# Side-chain swaps in a minibinder against a Verrucomicrobiota transcriptional repressor

The target is a transcriptional repressor from Verrucomicrobiota, or possibly one domain of it.

Target sequence: MKRNTKQGEVVLEVMRSAGRPLTPLEIHQLATQEIPRLGIATTYRHLKALSESNQVVGVDYPGQPPRYEWADGQDKVHFACRSCDKLFALDDTTEDIPPAQAPKGFKVQGFEVMLYGTCPECG

Starting binder sequence: QIDLEDLLDKGSQIVEIEPGSDIELQIWPQRIGGRIFFNVHAAYSPDVDEEEILRFLEENKLPILKLKFFRN

Co-folded model of the target and the binder:
């Protein structure tokens, strides 16, 4: 655990600095800029540990590999670019978007917001 | 071991095949026509025999849609 503290800190800082959900492969590619010999399996292991400690959260992207982002305590609105498959975190949170009203008898426990389209680089 | 209930509940899981094996699997479900299939990205060190990964998946009887290997 202590032996890998720097590697875990680099993985976490990569995610914090990116400001958007990243795939494990993207995280590995960015982390190797600081730790060139970091193994890809080691990167996945750090993500598992960070997720289990709630320092990162998974972001589902249907039909695509799940992404991970820094857990800053807010339920963010996300944008999925259909051209490059990147996910982005928008400035809005789900608190800024009124939830749909459920019919009588339905008990809502939460909601998520994902926008789809073309990002500025692809547009 | 793969916890199917947890995987379906959380939408994805990173699984170590065995402690110390240096093999990590990212597994997530995908629903097609009312059936659930699983996508797998396997990350492993160069010393690993890929057949070990295939055997693990077969033993767990996961209906696999896509499988990709990422080797350091």
């Amino acid at each position: 655990m202590k032996r890998n503290t720097k590697q875990g800190e680099v993985v976490l800082e990569v995610m914090r600095s990116a400001g958007r959900p990243l795939t494990p492969l993207e995280i590995h590619q960015l982390a190797t800029q600081e730790i060139p010999r970091l193994g890809i399996a080691t990167t996945y292991r750090h993500l598992k540990a960070l997720s289990e400690s709630n320092q990162v959260v998974g972001v589902d992207y249907p039909g695509q590999p799940p992404r991970y982002e820094w857990a800053d305590g807010q339920d963010k609105v996300h944008f999925a670019c259909r051209s490059c498959d990147k996910l982005f975190a928008l400035d809005d949170t789900t608190e800024d978007i009124p939830p749909a009203q459920a019919p009588k008898g339905f008990k809502v426990q939460g909601f998520e917001v994902m926008l789809y389209g073309t990002c500025p680089e692809c547009g | 071991q793969i916890d199917l209930e947890d995987l379906l509940d959380k939408g994805s899981q990173i699984v170590e095949i065995e402690p110390g094996s240096d093999i990590e699997l990212q597994i997530w479900p995908q629903r097609i026509g009312g059936r659930i299939f699983f996508n797998v990205h396997a990350a492993y060190s160069p010393d690993v025999d890929e057949e070990e990964i295939l055997r693990f998946l077969e033993e767990n009887k996961l209906p696999i849609l896509k499988l990709k290997f990422f080797r350091n």

Every structure and binding outcome described here is computed rather than measured.

## Step 1: p.Asn72Ala

The p.Asn72Ala variant is predicted to bind far less strongly than the starting design. The binder's terminal Asn72 lies against target Ile40 and hydrogen-bonds to its backbone, whereas with alanine no reliable complex is predicted. A methyl group cannot form hydrogen bonds, which suggests that a polar anchor is lost. The starting sequence remains the working design.

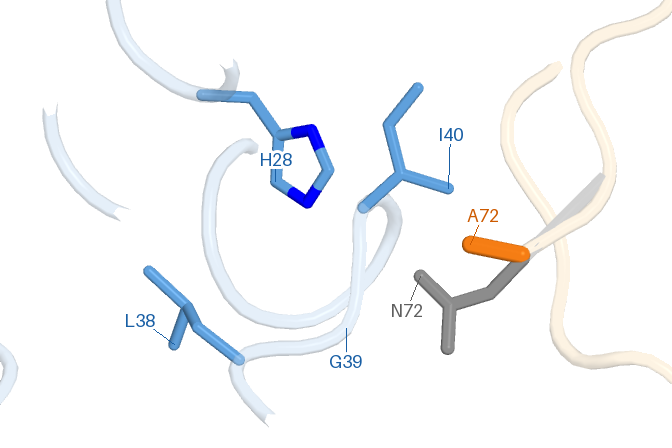
The p.Asn72Ala swap near target Gly39 and Ile40, with the old side chain in gray, the new one in orange and target residues in blue. These views use one predicted model apiece and draw its polar contacts as dashes; a bond that most other predictions lack is treated as absent in the text.

## Step 2: p.Gln26Leu

When it comes to p.Gln26Leu, predicted binding improves. On the binder's second strand, Gln26 touches target Pro24 and Tyr44 and hydrogen-bonds to the backbone of Pro66. Leucine gives up that bond and the Tyr44 contact, and nestles against both prolines. Their nonpolar rings plausibly suit a hydrocarbon better than an amide. Leu26 enters the working design.

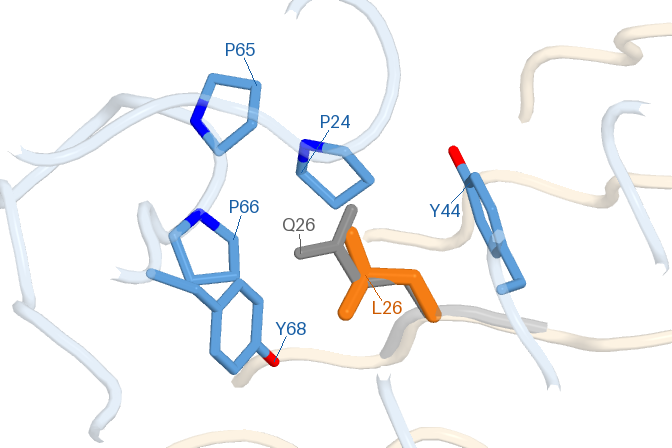
The p.Gln26Leu swap with target Pro24, Tyr44, Pro66 and Tyr68.

## Step 3: p.Ile14Leu

Under p.Ile14Leu, interaction with the target is expected to be disfavoured. Ile14, on the binder's first strand, rests on target Tyr44, Leu47 and Lys48. Leucine keeps all three, reaches Tyr68 and shows a backbone hydrogen bond to Lys48, so the contacts do not explain the decline. Ile14 is retained.

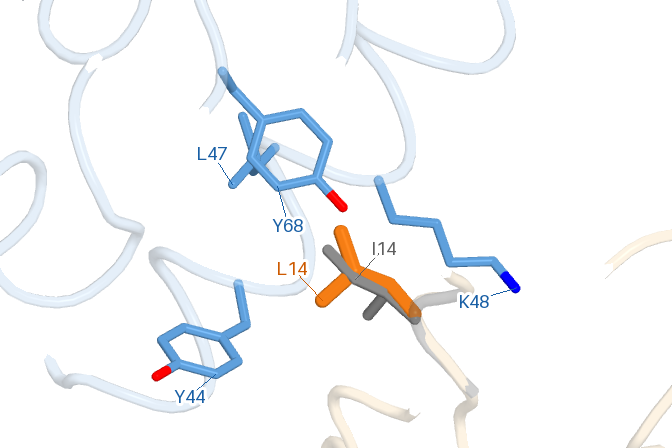
The p.Ile14Leu swap with target Tyr44, Leu47, Lys48 and Tyr68.

## Step 4: p.Asp9Lys

With p.Asp9Lys, the modelled binder grips the target about as well as before. Position 9 lies in the binder's first helix, and neither side chain makes lasting contact with the target, which may be why reversing the charge matters little. A backbone hydrogen bond from binder Ser21 to target Arg45 disappears without evident cost. Asp9 stays.

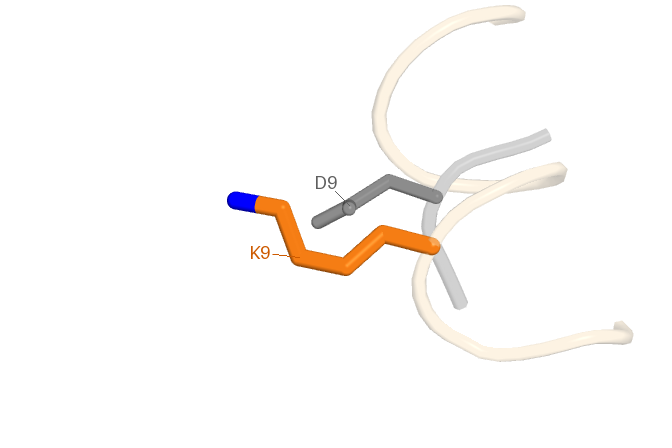
The p.Asp9Lys swap, with no target residue near enough to draw.

## Step 5: p.Ser12Tyr

The complex bearing p.Ser12Tyr is predicted to be much looser than that of the working design. Ser12, in a binder loop, sits against target Pro66 and hydrogen-bonds to Tyr68. The tyrosine variant has no dependable predicted placement. It still offers a hydroxyl, but on a bulky ring that may not fit so close to the target. The swap is discarded.

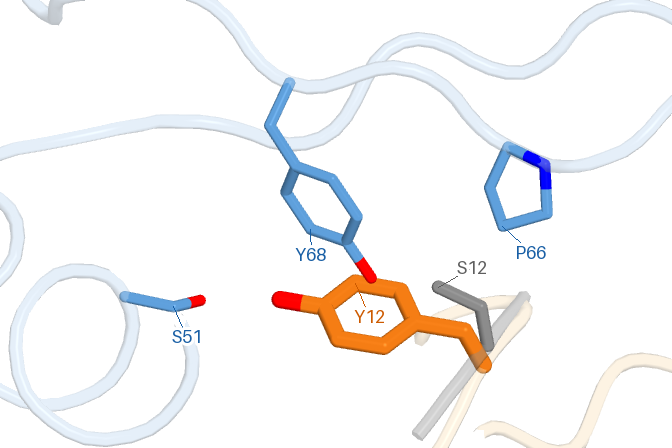
The p.Ser12Tyr variant laid onto the earlier pose, with target Ser51, Pro66 and Tyr68.

## Step 6: p.Glu24Lys

In the predictions, p.Glu24Lys looks like a large downgrade. Glu24, on the binder's second strand, lies across target Ala41, Tyr44 and Arg45 and forms a salt bridge with the arginine. With lysine, the binding arrangement becomes uncertain. A likely cause is repulsion from Arg45 and the target's nearby Lys48. Glu24 remains.

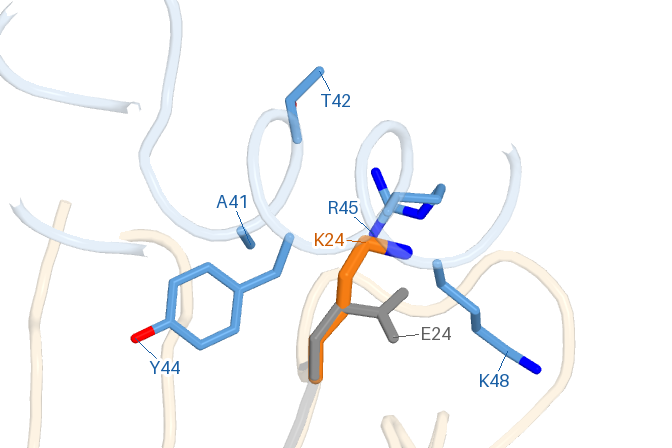
The p.Glu24Lys variant laid onto the earlier pose, with target Ala41, Tyr44, Arg45 and Lys48.

## Step 7: p.Asn72Ser

The p.Asn72Ser variant is predicted to bind more strongly. Serine gives up asparagine's packing against target Ile40 but preserves the hydrogen bond to that residue's backbone and adds another between the two main chains. Since alanine fares so poorly here, the benefit seems to require a polar group as well as small size. Ser72 joins Leu26 in the working design.

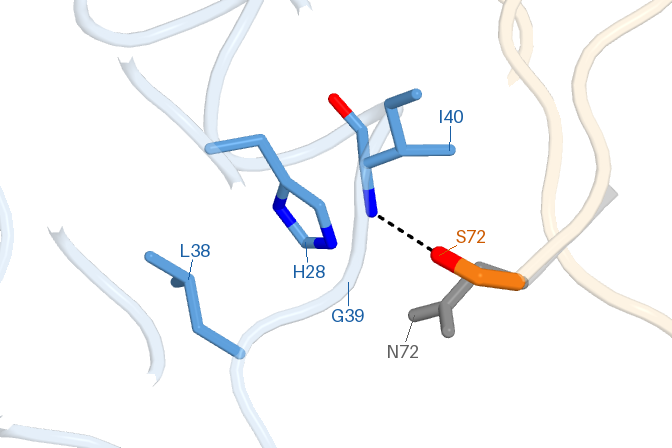
The p.Asn72Ser swap with target His28, Gly39 and Ile40.

## Step 8: p.Ile14Val

For p.Ile14Val, predicted binding gets much worse. Valine, one carbon shorter, still meets target Tyr44 and Lys48 but no longer reaches Leu47. Elsewhere, binder Leu26 loses contact with target Tyr68, and the Ser72 side chain loses its bond to Ile40. Because leucine also falls short, the site appears to select for both the reach and the branching of isoleucine, which stays.

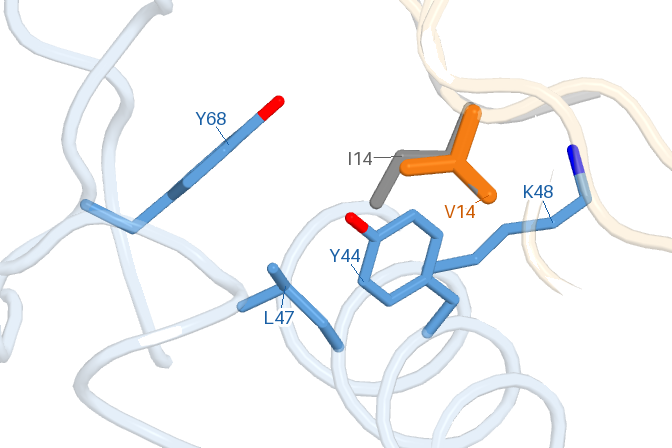
The p.Ile14Val swap with target Tyr44, Leu47, Lys48 and Tyr68.

## Step 9: p.Phe70Arg

Under p.Phe70Arg, the modelled interaction is strongly disfavoured. Phe70, on the binder's fourth strand, covers target Leu25 and Ile40, while the arginine variant yields no trustworthy complex. These aliphatic residues offer nothing to offset a charge, so removing the ring probably spoils a hydrophobic contact. Phe70 is kept.

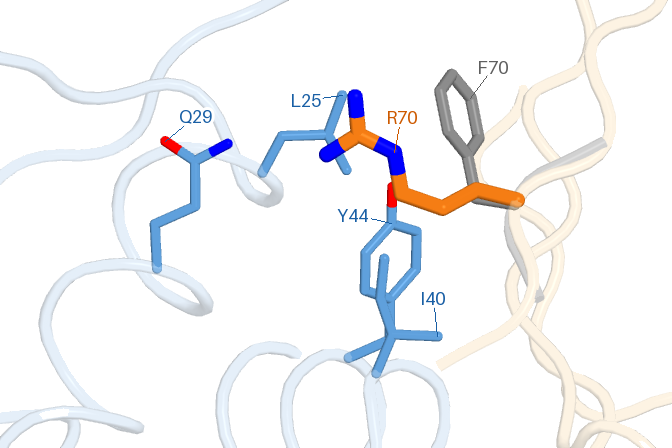
The p.Phe70Arg variant laid onto the earlier pose, with target Leu25, Gln29 and Ile40.

## Step 10: p.Ala43Tyr

With p.Ala43Tyr, the binder is predicted to hold the target far less well. Ala43, on its third strand, tucks against target Ile40 and Tyr44, and the tyrosine variant cannot be positioned with confidence. Where a methyl group already touches the target, there may be no room for a ring. Ala43 remains.

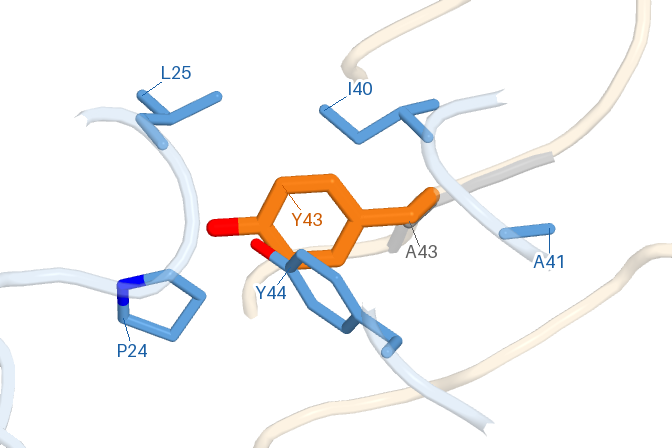
The p.Ala43Tyr variant laid onto the earlier pose, with target Leu25, Ile40, Ala41 and Tyr44.

## Step 11: p.Arg71Val

The complex bearing p.Arg71Val is expected to be about as tight as that of the working design. Either side chain only grazes target Ile40. Neighbours in a strand point opposite ways, so binder position 71 probably faces away from the surface that Phe70 engages. The swap is not adopted.

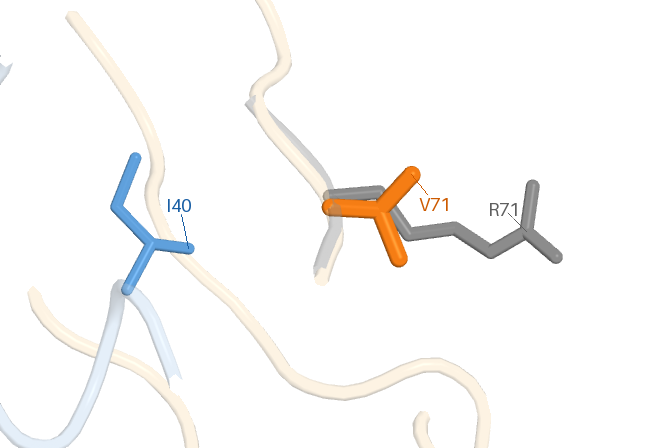
The p.Arg71Val swap beside target Ile40.

## Step 12: p.Glu24Tyr

By computation, p.Glu24Tyr looks like a large upgrade. Tyrosine surrenders the salt bridge to target Arg45, yet still lies on Ala41, Tyr44 and Arg45 and extends to Lys48. An aromatic face can cover the long stems of arginine and lysine and interact favourably with their charges, which may account for the gain. It comes even though binder Ile14 loses its backbone bond to Lys48 and binder Phe70 its contact with target Ile40. Tyr24 is carried forward.

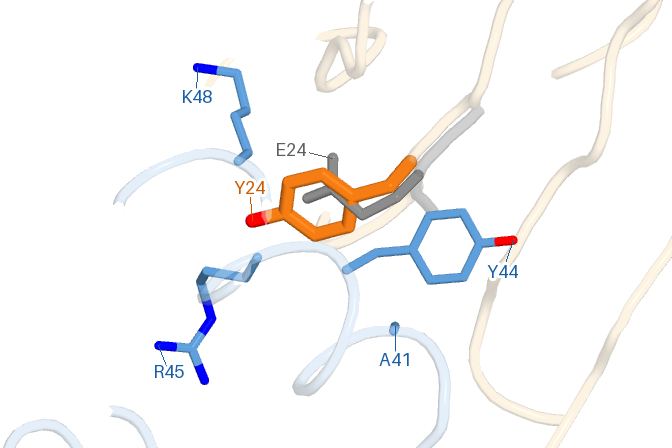
The p.Glu24Tyr swap with target Ala41, Tyr44, Arg45 and Lys48.

## Step 13: p.Leu26Asp

The p.Leu26Asp variant is predicted to bind less strongly. Leu26 now contacts target Pro24, Pro66 and Tyr68. Aspartate touches and hydrogen-bonds to Tyr68 but abandons both prolines. As with the original glutamine, a hydrogen bond seems to be worth less here than nonpolar packing. Leu26 stays.

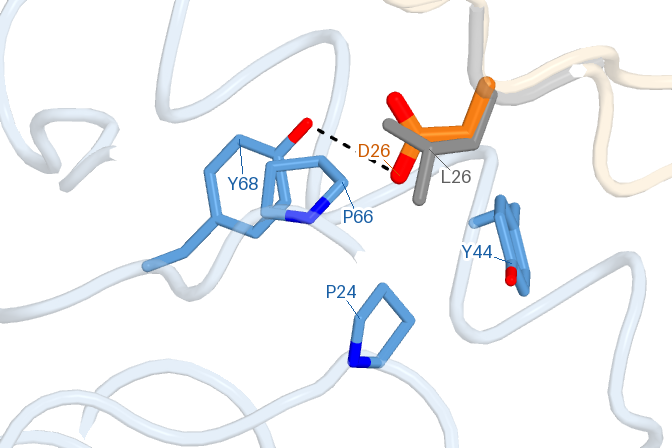
The p.Leu26Asp swap with target Pro24, Pro66 and Tyr68.

## Step 14: p.Ala43Trp

As for p.Ala43Trp, predicted binding deteriorates sharply. Tryptophan meets the same target residues as alanine, Ile40 and Tyr44, but binder Ser72 trades its side-chain hydrogen bond to Ile40 for simple contact. Together with the tyrosine result, this suggests that bulk at position 43 disturbs the surrounding fit. The swap is discarded.

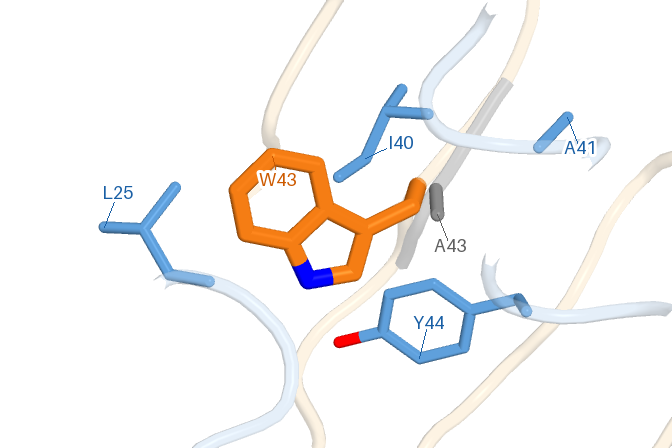
The p.Ala43Trp swap with target Leu25, Ile40, Ala41 and Tyr44.

## Step 15: p.Arg71Lys

Under p.Arg71Lys, the interaction is expected to be essentially unaffected. Lysine, like arginine and valine, only brushes target Ile40, so neither charge nor length appears important at this binder position. Arg71 remains.

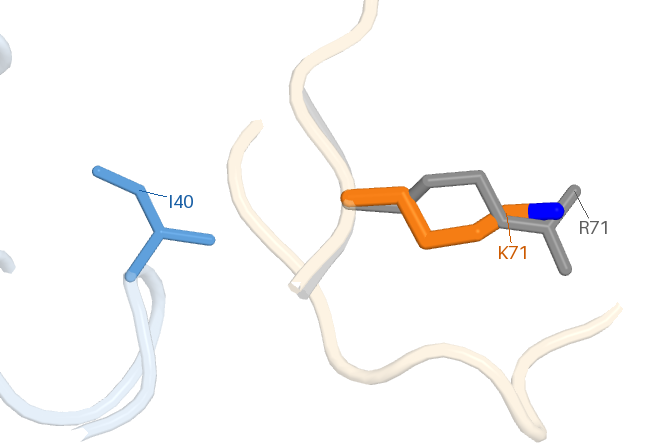
The p.Arg71Lys swap beside target Ile40.

## Step 16: p.Tyr24Phe

With p.Tyr24Phe, the modelled grip on the target is about the same. Phenylalanine keeps tyrosine's contacts with target Ala41, Tyr44, Arg45 and Lys48. As only the hydroxyl is removed, the advantage over glutamate most likely comes from the ring. Tyr24 is retained.

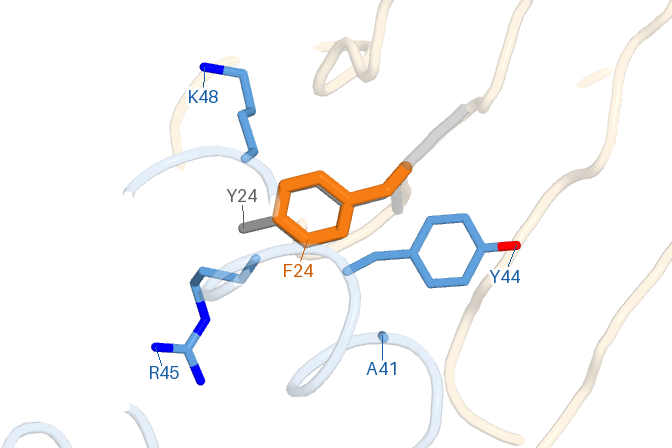
The p.Tyr24Phe swap with target Ala41, Tyr44, Arg45 and Lys48.

## The resulting design and the target's preferences

The best design overall is p.Glu24Tyr + p.Gln26Leu + p.Asn72Ser. Its interface is modelled with confidence, and it is predicted to bind far better than the starting design.

Final binder sequence: QIDLEDLLDKGSQIVEIEPGSDIYLLIWPQRIGGRIFFNVHAAYSPDVDEEEILRFLEENKLPILKLKFFRS

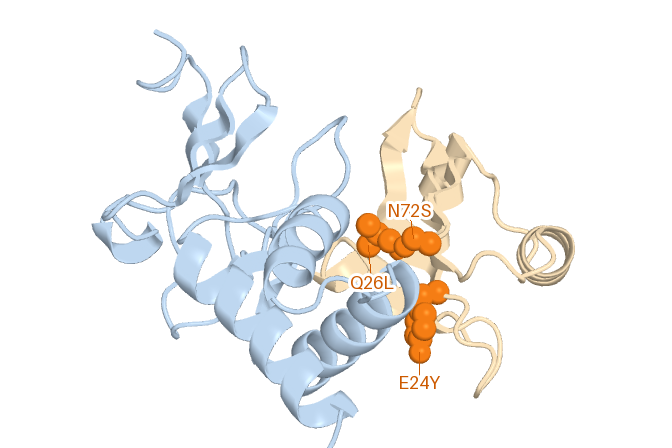
The whole final complex, with the target in pale blue, the binder in pale orange and the side chains that differ from the start as orange spheres.

The predictions favour a largely nonpolar strand surface on the binder. Position 24 calls for an aromatic ring, tyrosine or phenylalanine, over target Ala41, Tyr44, Arg45 and Lys48. Leucine at 26 suits the target's Pro24 and Pro66, isoleucine at 14 its Leu47 and Lys48, and phenylalanine at 70 its Leu25. Small residues are preferred elsewhere: alanine at 43 against target Ile40 and Tyr44, and serines at 12 and 72, bonding to target Tyr68 and the Ile40 backbone respectively.

Binder Asp22 pairs with target Arg45, Trp28 lies along the target loop from Gln64 to Pro66, and His41 touches target Pro65, although none of these is varied. Binder positions 9 and 71 tolerate the swaps tried.

The computed outcomes argue against large rings at binder positions 12 and 43, positive charge at 24 and 70, polar side chains at 26, loss of the polar group at 72, and even conservative replacements of Ile14.